# Mutations in an antibody Fv modelled against a FeoB-type G domain

The Fv covers a surface of strands, loops and a short helical stretch on a bacterial FeoB-type G domain-containing protein. VL lies mainly across the strands, while VH meets the helical stretch and the loop that follows it. All structures and outcomes are computational predictions, and none has been confirmed by experiment.

Target sequence: MNIVLVGNPNVGKSVIFNALTGKYVTVSNYPGTTVEVAKGVGKFSGHTLSVIDTPGVNSLTAHSEDEKVTKDILSRSDISAIVQVADSKNMKRSLLLTLELMELNIPLVLNLK

Starting Fv: VH: EVQLQESGAELMKPGASVKISCKATGYNITSRIIEWIKQRPGHSLEWIGEINASTGRTYYNEKVKGKVTFTADASSNTAYMQLSSLTSEDSAVYYCARKDDGFDYWGQGTTLTVSS VL: DIELTQSPATLSVTPGDSVSLSCRASQSIVAFVHWYQQKSHESPRLLIKYADDLLSGIPSRFSGSGSGTDFTLSINSVETEDFGVYFCQQTDFGYATFGGGTKLDIK

The predicted pose of the binder on its target:
Amino acid sequence: MNIVLVGNPNVGKSVIFNALTGKYVTVSNYPGTTVEVAKGVGKFSGHTLSVIDTPGVNSLTAHSEDEKVTKDILSRSDISAIVQVADSKNMKRSLLLTLELMELNIPLVLNLK
Amino acid sequence: EVQLQESGAELMKPGASVKISCKATGYNITSRIIEWIKQRPGHSLEWIGEINASTGRTYYNEKVKGKVTFTADASSNTAYMQLSSLTSEDSAVYYCARKDDGFDYWGQGTTLTVSS
Amino acid sequence: DIELTQSPATLSVTPGDSVSLSCRASQSIVAFVHWYQQKSHESPRLLIKYADDLLSGIPSRFSGSGSGTDFTLSINSVETEDFGVYFCQQTDFGYATFGGGTKLDIK
């Protein structure tokens, strides 16, 4: 079961990542880039999860290297759910990203901080 | 039930090209990544790369860059691997597999023999 | 590049013995390790995902353990159907690596 975390820059996505994985994580550059991506494995309700923490992005337009990496990760057909971590203090920016994520037709959970 | 059916064994001459097919039944190939694996006699499994059939995105092992091309046809539910400029080092069994966490379903393997 | 070293290369046992197969990664891969069985003239079969998660339909005598760099596949009371080659695998973004395999032979 593969979970992908997405959010705007600096929304505290790492807190949710740590809660889902709880244990060992690895950070490496995404293939062919200098963009760091974190991965971890956790247990939730008796299921093993693979969790990917994408770089913070304001859109999926693929203008920046972070956006290109995030979009490439989200193009995987084996994603079980997207968890968007959003900052309630900047809802306009968060909701714009939410609308783009909804177009992917992947189960989406919005986590408000 | 999920099945991956590969094309039959191939006997090829050096310098030729070959295209191996992997037809899926029991699921839609656009819903999971398709992986390709090589196994030479007496050797371990060697990852060749993967294709996302819904987007066409591919990743190749750096060791096979320029040798291999992946394609997929969603309408026939079939993935393809083409090997070019064949040498005796390409003689192996080639597997396709579905990725769902690990590689949970494998094709039966296609034996490729390259001889002069 | 991540290398996976499996040991021993060959393990000869009598049915009923319990065995442990080792897989060591050249750097930490957390728990992104899968285990496969390959019998003679057959395709590989996924046994365990994420180091310790046994697939449905795989006998409970199989188990996996480990994290970081050292991983183990254990078979409690080997049966005659268990003989073959066992591979560990790591997966990453657009990349995978297999170990060299451990052949489990009848003694």
């Amino acid at each position: 079961m593969n979970i992908v975390l997405v959010g705007n820059p600096n929304v505290g996505k790492s807190v949710i990542f740590n809660a889902l994985t709880g244990k060992y994580v690895t950070v490496s550059n995404y293939p062919g880039t200098t963009v760091e991506v974190a991965k971890g494995v956790g247990k939730f309700s008796g299921h093993t999860l693979s969790v990917i923490d994408t770089p913070g992005v304001n859109s999926l337009t693929a203008h920046s290297e972070d956006e290109k990496v995030t979009k490439d990760i989200l193009s995987r057909s084996d994603i079980s759910a997207i968890v968007q971590v959003a900052d309630s203090k900047n809802m306009k920016r968060s909701l714009l990203l939410t609308l783009e994520l909804m177009e992917l037709n992947i189960p989406l959970v919005l986590n408000l901080k | 039930e999920v099945q991956l059916q590969e094309s039959g064994a191939e006997l090829m001459k050096p310098g030729a090209s070959v295209k191996i097919s992997c037809k899926a039944t029991g699921y839609n190939i656009t819903s999971r990544i398709i992986e390709w694996i090589k196994q030479r006699p007496g050797h371990s499994l060697e990852w060749i790369g993967e294709i996302n059939a819904s987007t066409g995105r591919t990743y190749y092992n750096e060791k096979v860059k320029g040798k291999v091309t992946f394609t997929a046809d969603a309408s026939s539910n079939t993935a393809y691997m083409q090997l070019s400029s064949l040498t005796s080092e390409d003689s192996a069994v080639y597997y396709c597999a579905r990725k769902d966490d690990g590689f949970d379903y494998w094709g039966q393997g296609t034996t490729l023999t390259v001889s002069s | 590049d991540i290398e996976l070293t499996q040991s021993p290369a060959t393990l000869s046992v009598t049915p009923g013995d319990s065995v442990s197969l080792s897989c060591r990664a050249s750097q930490s891969i957390v728990a992104f390790v899968h285990w496969y069985q390959q019998k003679s003239h057959e395709s590989p079969r996924l046994l365990i995902k994420y180091a310790d998660d046994l697939l449905s339909g795989i006998p409970s005598r199989f188990s996996g353990s480990g994290s970081g760099t050292d991983f183990t596949l254990s078979i409690n009371s080997v049966e005659t159907e268990d003989f073959g080659v066992y591979f560990c695998q790591q997966t990453d973004f657009g990349y995978a690596t297999f170990g060299g395999g451990t052949k489990l032979d009848i003694k």

Numbering is sequential along each chain, and Fv residues are labelled VH or VL. Each variant is made from, and compared with, the best design so far, called the parent.

1. VL Asp53Ser changes a CDR-L2 residue that packs and hydrogen-bonds with target Thr48. In the model, it seems to hurt binding severely, and no reliable complex emerges. Serine is shorter and uncharged, so it may be unable to replace the carboxylate at this strand.

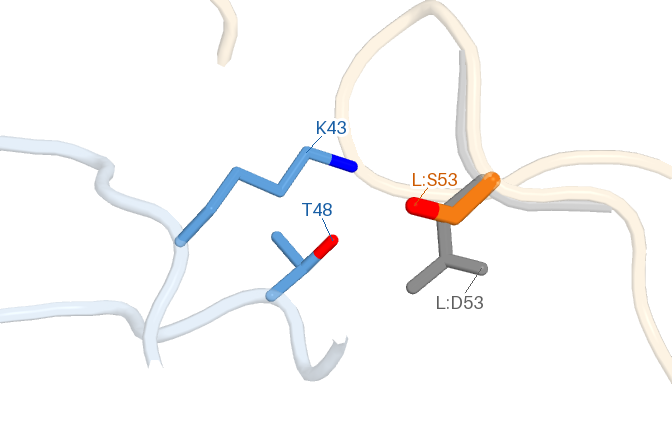
VL Asp53Ser near target Lys43 and Thr48, with the variant laid onto the parent's pose (old side chain gray, new one orange, target residues blue). Here and below, any dashes link polar atoms that lie close in one sampled model; the text counts only contacts that most of the models share.

2. VH Tyr59Lys replaces a CDR-H2 residue hydrogen-bonded to target Tyr30 and Asp72, and VL Phe32Leu replaces a CDR-L1 ring lying on target Lys39, Gly40 and Val41. The predicted result is a loss relative to the parent, with an uncertain binding position. Both mutations remove aromatic surface, and either could be responsible.

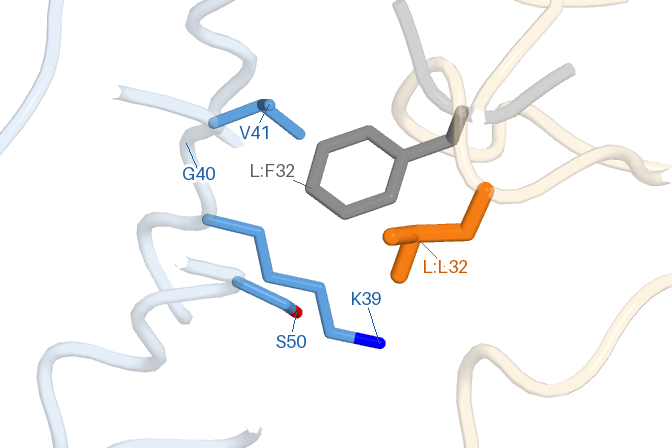
VL Phe32Leu with target Lys39, Gly40, Val41 and Ser50.

3. VH Gly102Ala alters a CDR-H3 position with no consistent target contact. It accompanies VL Phe93Ser in CDR-L3, where the ring sits against target Tyr30, Pro31, Val37, Lys39, Ile52 and Ile73. The computed effect is strongly unfavorable, and the Fv cannot be placed with confidence. Emptying this largely hydrophobic patch is a plausible cause, although the alanine may also disturb CDR-H3.

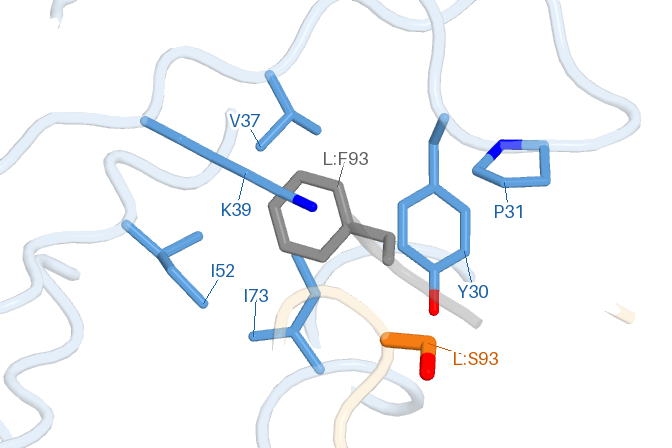
VL Phe93Ser with target Tyr30, Pro31, Val37, Lys39, Ile52 and Ile73.

4. VH Asn52Ser and VH Ser54Thr lie in CDR-H2, where the asparagine hydrogen-bonds to the backbone of target Ser75 and the serine grazes that residue. The pair is predicted to leave the Fv binding about as tightly, and the parent is retained. Both new residues only brush target Ser77, which suggests that the lost hydrogen bond is dispensable here.

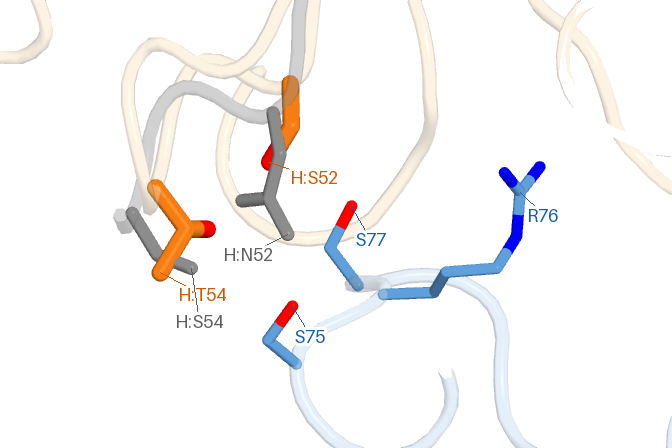
VH Asn52Ser and Ser54Thr with target Ser75, Arg76 and Ser77.

5. VL Val30Leu changes a CDR-L1 side chain resting on target Tyr24, Val25 and Thr26. It makes for a much worse predicted binder, with no dependable pose. Leucine is also hydrophobic but reaches farther, so crowding against the target is a likely explanation.

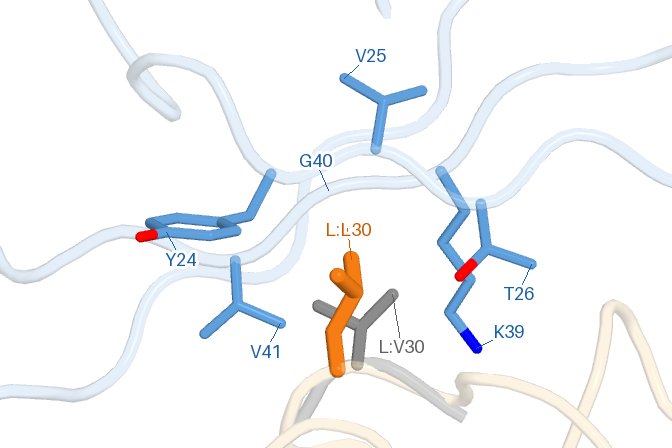
VL Val30Leu with target Tyr24, Val25, Thr26 and Lys39 to Val41.

6. VH Arg57Tyr replaces a CDR-H2 residue salt-bridged to target Asp72, and VL Phe32Tyr adds a hydroxyl to the ring over target Lys39 to Val41. Together they seem to help modelled binding, and this variant becomes the parent. VH Tyr57 hydrogen-bonds to target Asp72 and Arg76 and packs against Ser75 and Arg76. VL Tyr32 keeps the ring contacts and adds hydrogen bonds to target Ser50 and the Gly40 backbone. Tyrosine probably suits these partly polar surfaces by combining packing with hydrogen bonding, but the gain cannot be assigned to either mutation alone.

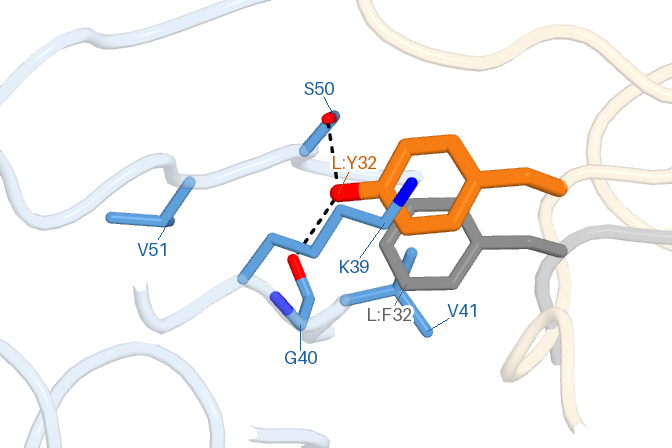
VL Phe32Tyr with target Lys39, Gly40, Val41, Ser50 and Val51.

7. VL Tyr50Gly removes a CDR-L2 ring from target Thr48 and Ser50, while VL Asp92Phe replaces the CDR-L3 salt-bridge partner of target Lys39. The prediction is a large loss relative to the parent, and the arrangement of the complex is unresolved. The loss of strand packing, of the charge pair, or of both could account for it.

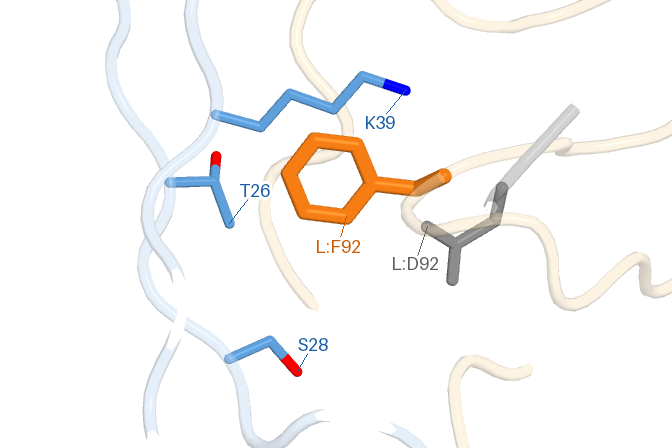
VL Asp92Phe with target Thr26, Ser28 and Lys39.

8. VL Tyr50Gln changes only the ring on target Thr48 and Ser50. Its predicted effect is highly unfavorable, again without a trustworthy pose. Glutamine can form hydrogen bonds but lacks a broad, rigid face, which appears to be what this part of the strand requires.

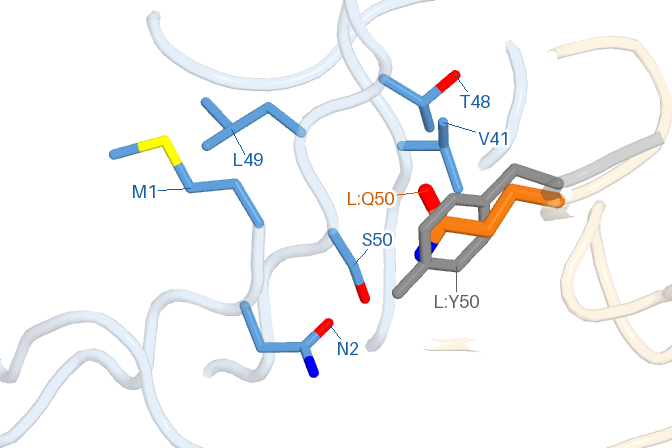
VL Tyr50Gln with target Met1, Asn2, Val41, Thr48, Leu49 and Ser50.

9. VL Thr91Ser alters a CDR-L3 residue in marginal contact with target Lys39. It is paired with VL Phe93Ser, where the ring covers target Tyr30, Val37, Lys39 and Ile52 and the backbone hydrogen-bonds to Arg76. The variant is expected to bind less tightly. Neither serine holds a steady contact, and VH Tyr57 loses its packing on target Ser75. As in variant 3, the missing ring is the likelier cause, though it is not tested alone.

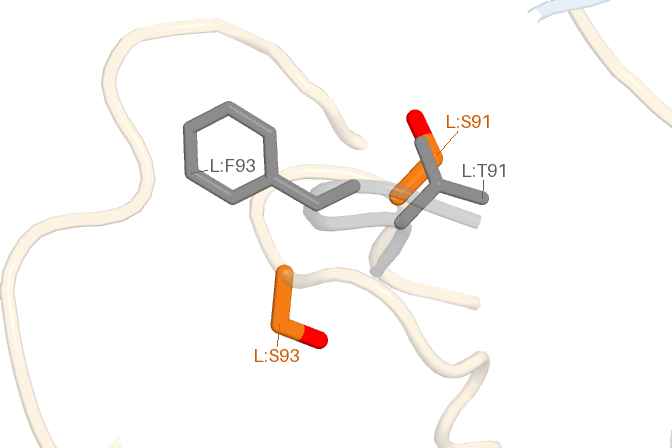
VL Phe93Ser and Thr91Ser, with the parent laid onto the variant's pose and no target residue close enough to be drawn.

10. VH Ile33Ala shortens a CDR-H1 side chain that packs on target Ser77 and Asp78, and VH Tyr59Trp enlarges a ring that now packs and hydrogen-bonds with target Arg76. The pair makes for a better predicted binder and is carried forward. VH Ala33 forms a backbone hydrogen bond to target Ser77, while VH Trp59 lies on Ser75 and Arg76 and hydrogen-bonds to Asp72. VH Glu50 regains its starting salt bridge to Arg76, although VH Tyr57 lets go of that residue and VH Lys99 brings a like charge near it. The smaller alanine and broader indole may jointly fit this surface better.

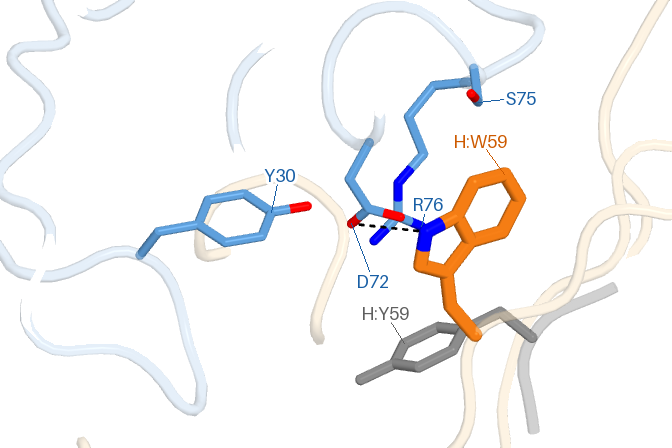
VH Tyr59Trp with target Tyr30, Asp72, Ser75 and Arg76.

11. VL Tyr32Glu replaces the ring hydrogen-bonded to target Gly40 and Ser50, and VL Phe93Tyr adds a hydroxyl at the hydrophobic patch. The combination seems to hurt predicted binding badly. VL Glu32 forms salt bridges with target Lys39 and Arg76 but comes close to the similarly charged Asp78. VL Tyr93 retains only target Tyr30 and Pro31, and the salt bridge from VH Glu50 disappears. The new charge pairs apparently do not compensate for the lost packing.

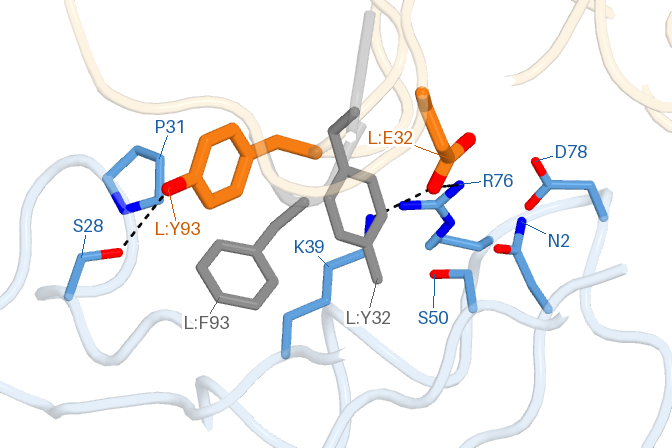
VL Phe93Tyr and Tyr32Glu with target residues including Pro31, Lys39, Ser50, Arg76 and Asp78.

12. VL Tyr50His changes the ring that lies on target Thr48 and Ser50 and hydrogen-bonds to Asn2, while VL Phe93His changes the ring at the hydrophobic patch. The computed result is a large loss, with no credible placement of the Fv. Histidine is aromatic but smaller and more polar, so aromaticity alone is probably insufficient at one or both sites.

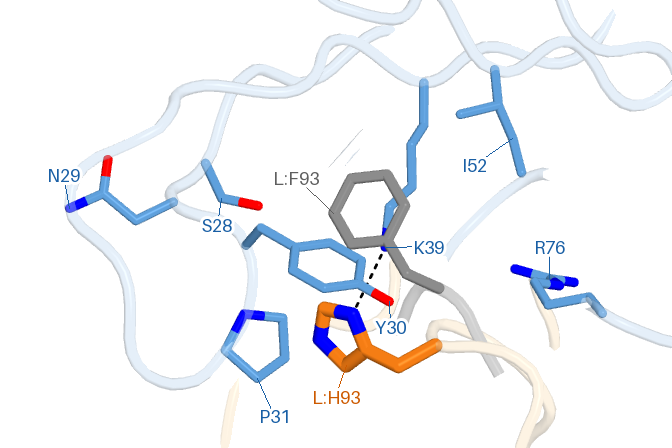
VL Phe93His with target Ser28 to Pro31, Lys39, Ile52 and Arg76.

13. VL Tyr32Thr shortens the side chain spanning target Lys39 to Val41 and Ser50, and VL Tyr95Phe removes the hydroxyl from a CDR-L3 ring on target Pro31. The modelled effect is very unfavorable. VL Phe95 still packs on Pro31, whereas VL Thr32 only skims target Val41 and Ser50 and makes neither of the tyrosine's hydrogen bonds. This points to VL position 32 without isolating it.

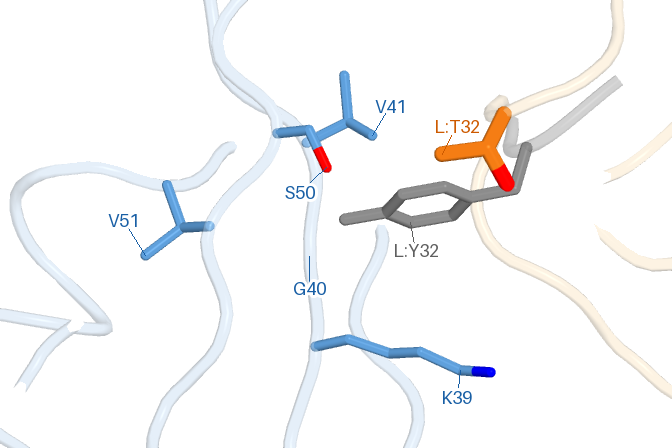
VL Tyr32Thr with target Lys39, Gly40, Val41, Ser50 and Val51.

14. VH Trp59Asn replaces the indole that covers target Ser75 and Arg76 and hydrogen-bonds to Asp72. It is predicted to leave the Fv binding less tightly. The asparagine scarcely reaches Arg76, and new contacts from VH Tyr57 to Asp72 and Arg76 do not make up the difference. This single mutation suggests that the large ring contributes in its own right.

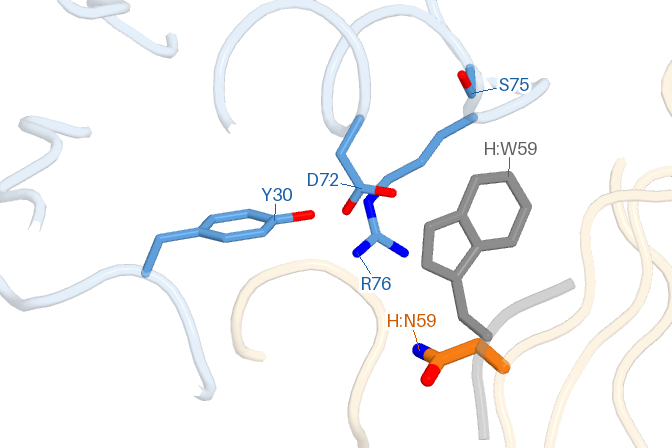
VH Trp59Asn with target Tyr30, Asp72, Ser75 and Arg76.

15. VL Val30Ala trims the side chain on target Tyr24, Val25 and Thr26. It makes for a better binder in the prediction and becomes the parent. Alanine keeps the same partners, while VL Ala31 gains packing on target Tyr24 and VL Tyr50 on Val41. VL Asp53 loses a hydrogen bond to the Thr48 backbone. Considered with variant 5, this suggests a tight space in which a smaller residue lets VL settle more closely.

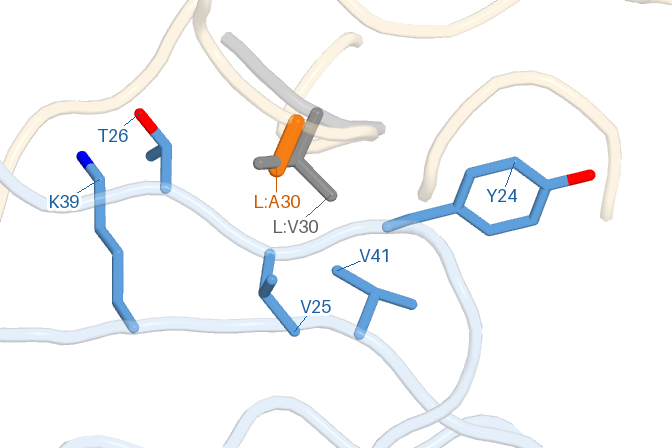
VL Val30Ala with target Tyr24, Val25, Thr26, Lys39 and Val41.

16. VH Ala33Ser adds a hydroxyl at a position now in slight contact with target Ser77, and VL Tyr32Asp replaces the ring over target Lys39 to Val41 and Ser50. The pair seems to hurt computed binding greatly. VH Ser33 hydrogen-bonds to Ser77, and VL Asp32 forms a salt bridge with Lys39 but gives up the ring's packing and hydrogen bonds. As in variant 11, an acid appears to be a poor substitute, although the serine's role is not separated.

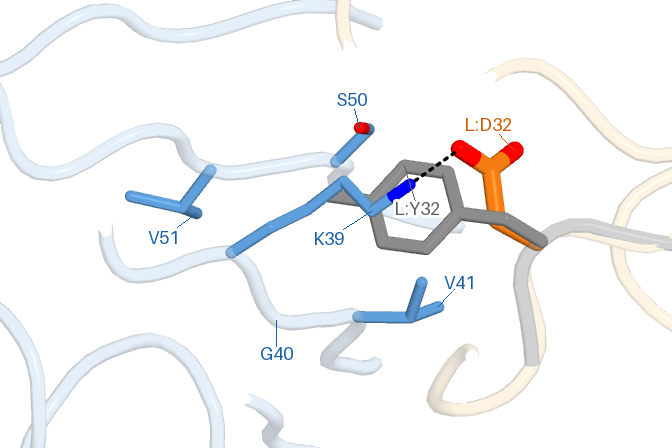
VL Tyr32Asp with target Lys39, Gly40, Val41, Ser50 and Val51.

The best design is variant 15, which carries VH Ile33Ala, Arg57Tyr and Tyr59Trp together with VL Val30Ala and Phe32Tyr. Its interface is modelled with confidence, and it is predicted to bind far better than the starting Fv.

Final Fv: VH: EVQLQESGAELMKPGASVKISCKATGYNITSRAIEWIKQRPGHSLEWIGEINASTGYTWYNEKVKGKVTFTADASSNTAYMQLSSLTSEDSAVYYCARKDDGFDYWGQGTTLTVSS VL: DIELTQSPATLSVTPGDSVSLSCRASQSIAAYVHWYQQKSHESPRLLIKYADDLLSGIPSRFSGSGSGTDFTLSINSVETEDFGVYFCQQTDFGYATFGGGTKLDIK

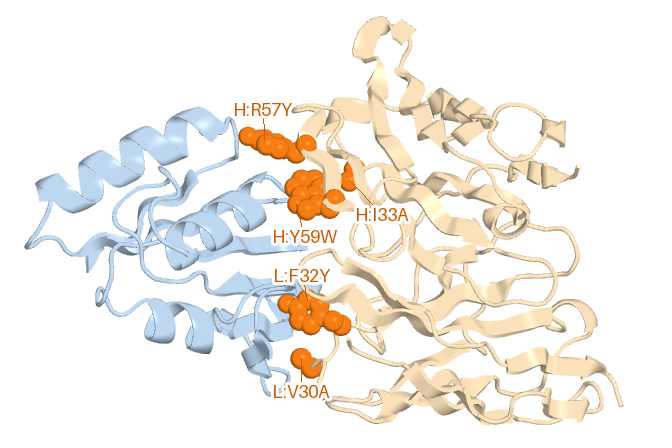
The final complex, with the target in pale blue, the Fv in pale orange and side chains that differ from the start as orange spheres.

The predictions favor aromatic coverage of this target's strands and the adjoining hydrophobic patch. VL Tyr32 spans target Lys39 to Val41 and hydrogen-bonds to Gly40 and Ser50, VL Tyr50 covers Val41, Thr48 and Ser50, and VL Phe93 lies against Tyr30, Pro31, Val37 and Ile52. The evidence at VL positions 32 and 93 comes entirely from paired mutations. Against target Tyr24 to Thr26, a small residue is preferred at VL position 30.

On the VH side, the predictions favor tryptophan at position 59 over target Asp72, Ser75 and Arg76, in a design that also has VH Tyr57 and Ala33. Acidic residues complete the interface: VH Glu50 pairs with target Arg76, VL Asp52 with Lys43 and VL Asp92 with Lys39, while VL Asp53 hydrogen-bonds to Thr48. Of these, only Asp53 is tested alone, and it is preferred to serine. The changes the predictions discourage are adding bulk at VL position 30 and exchanging the main rings for smaller or charged side chains, even when a new salt bridge results.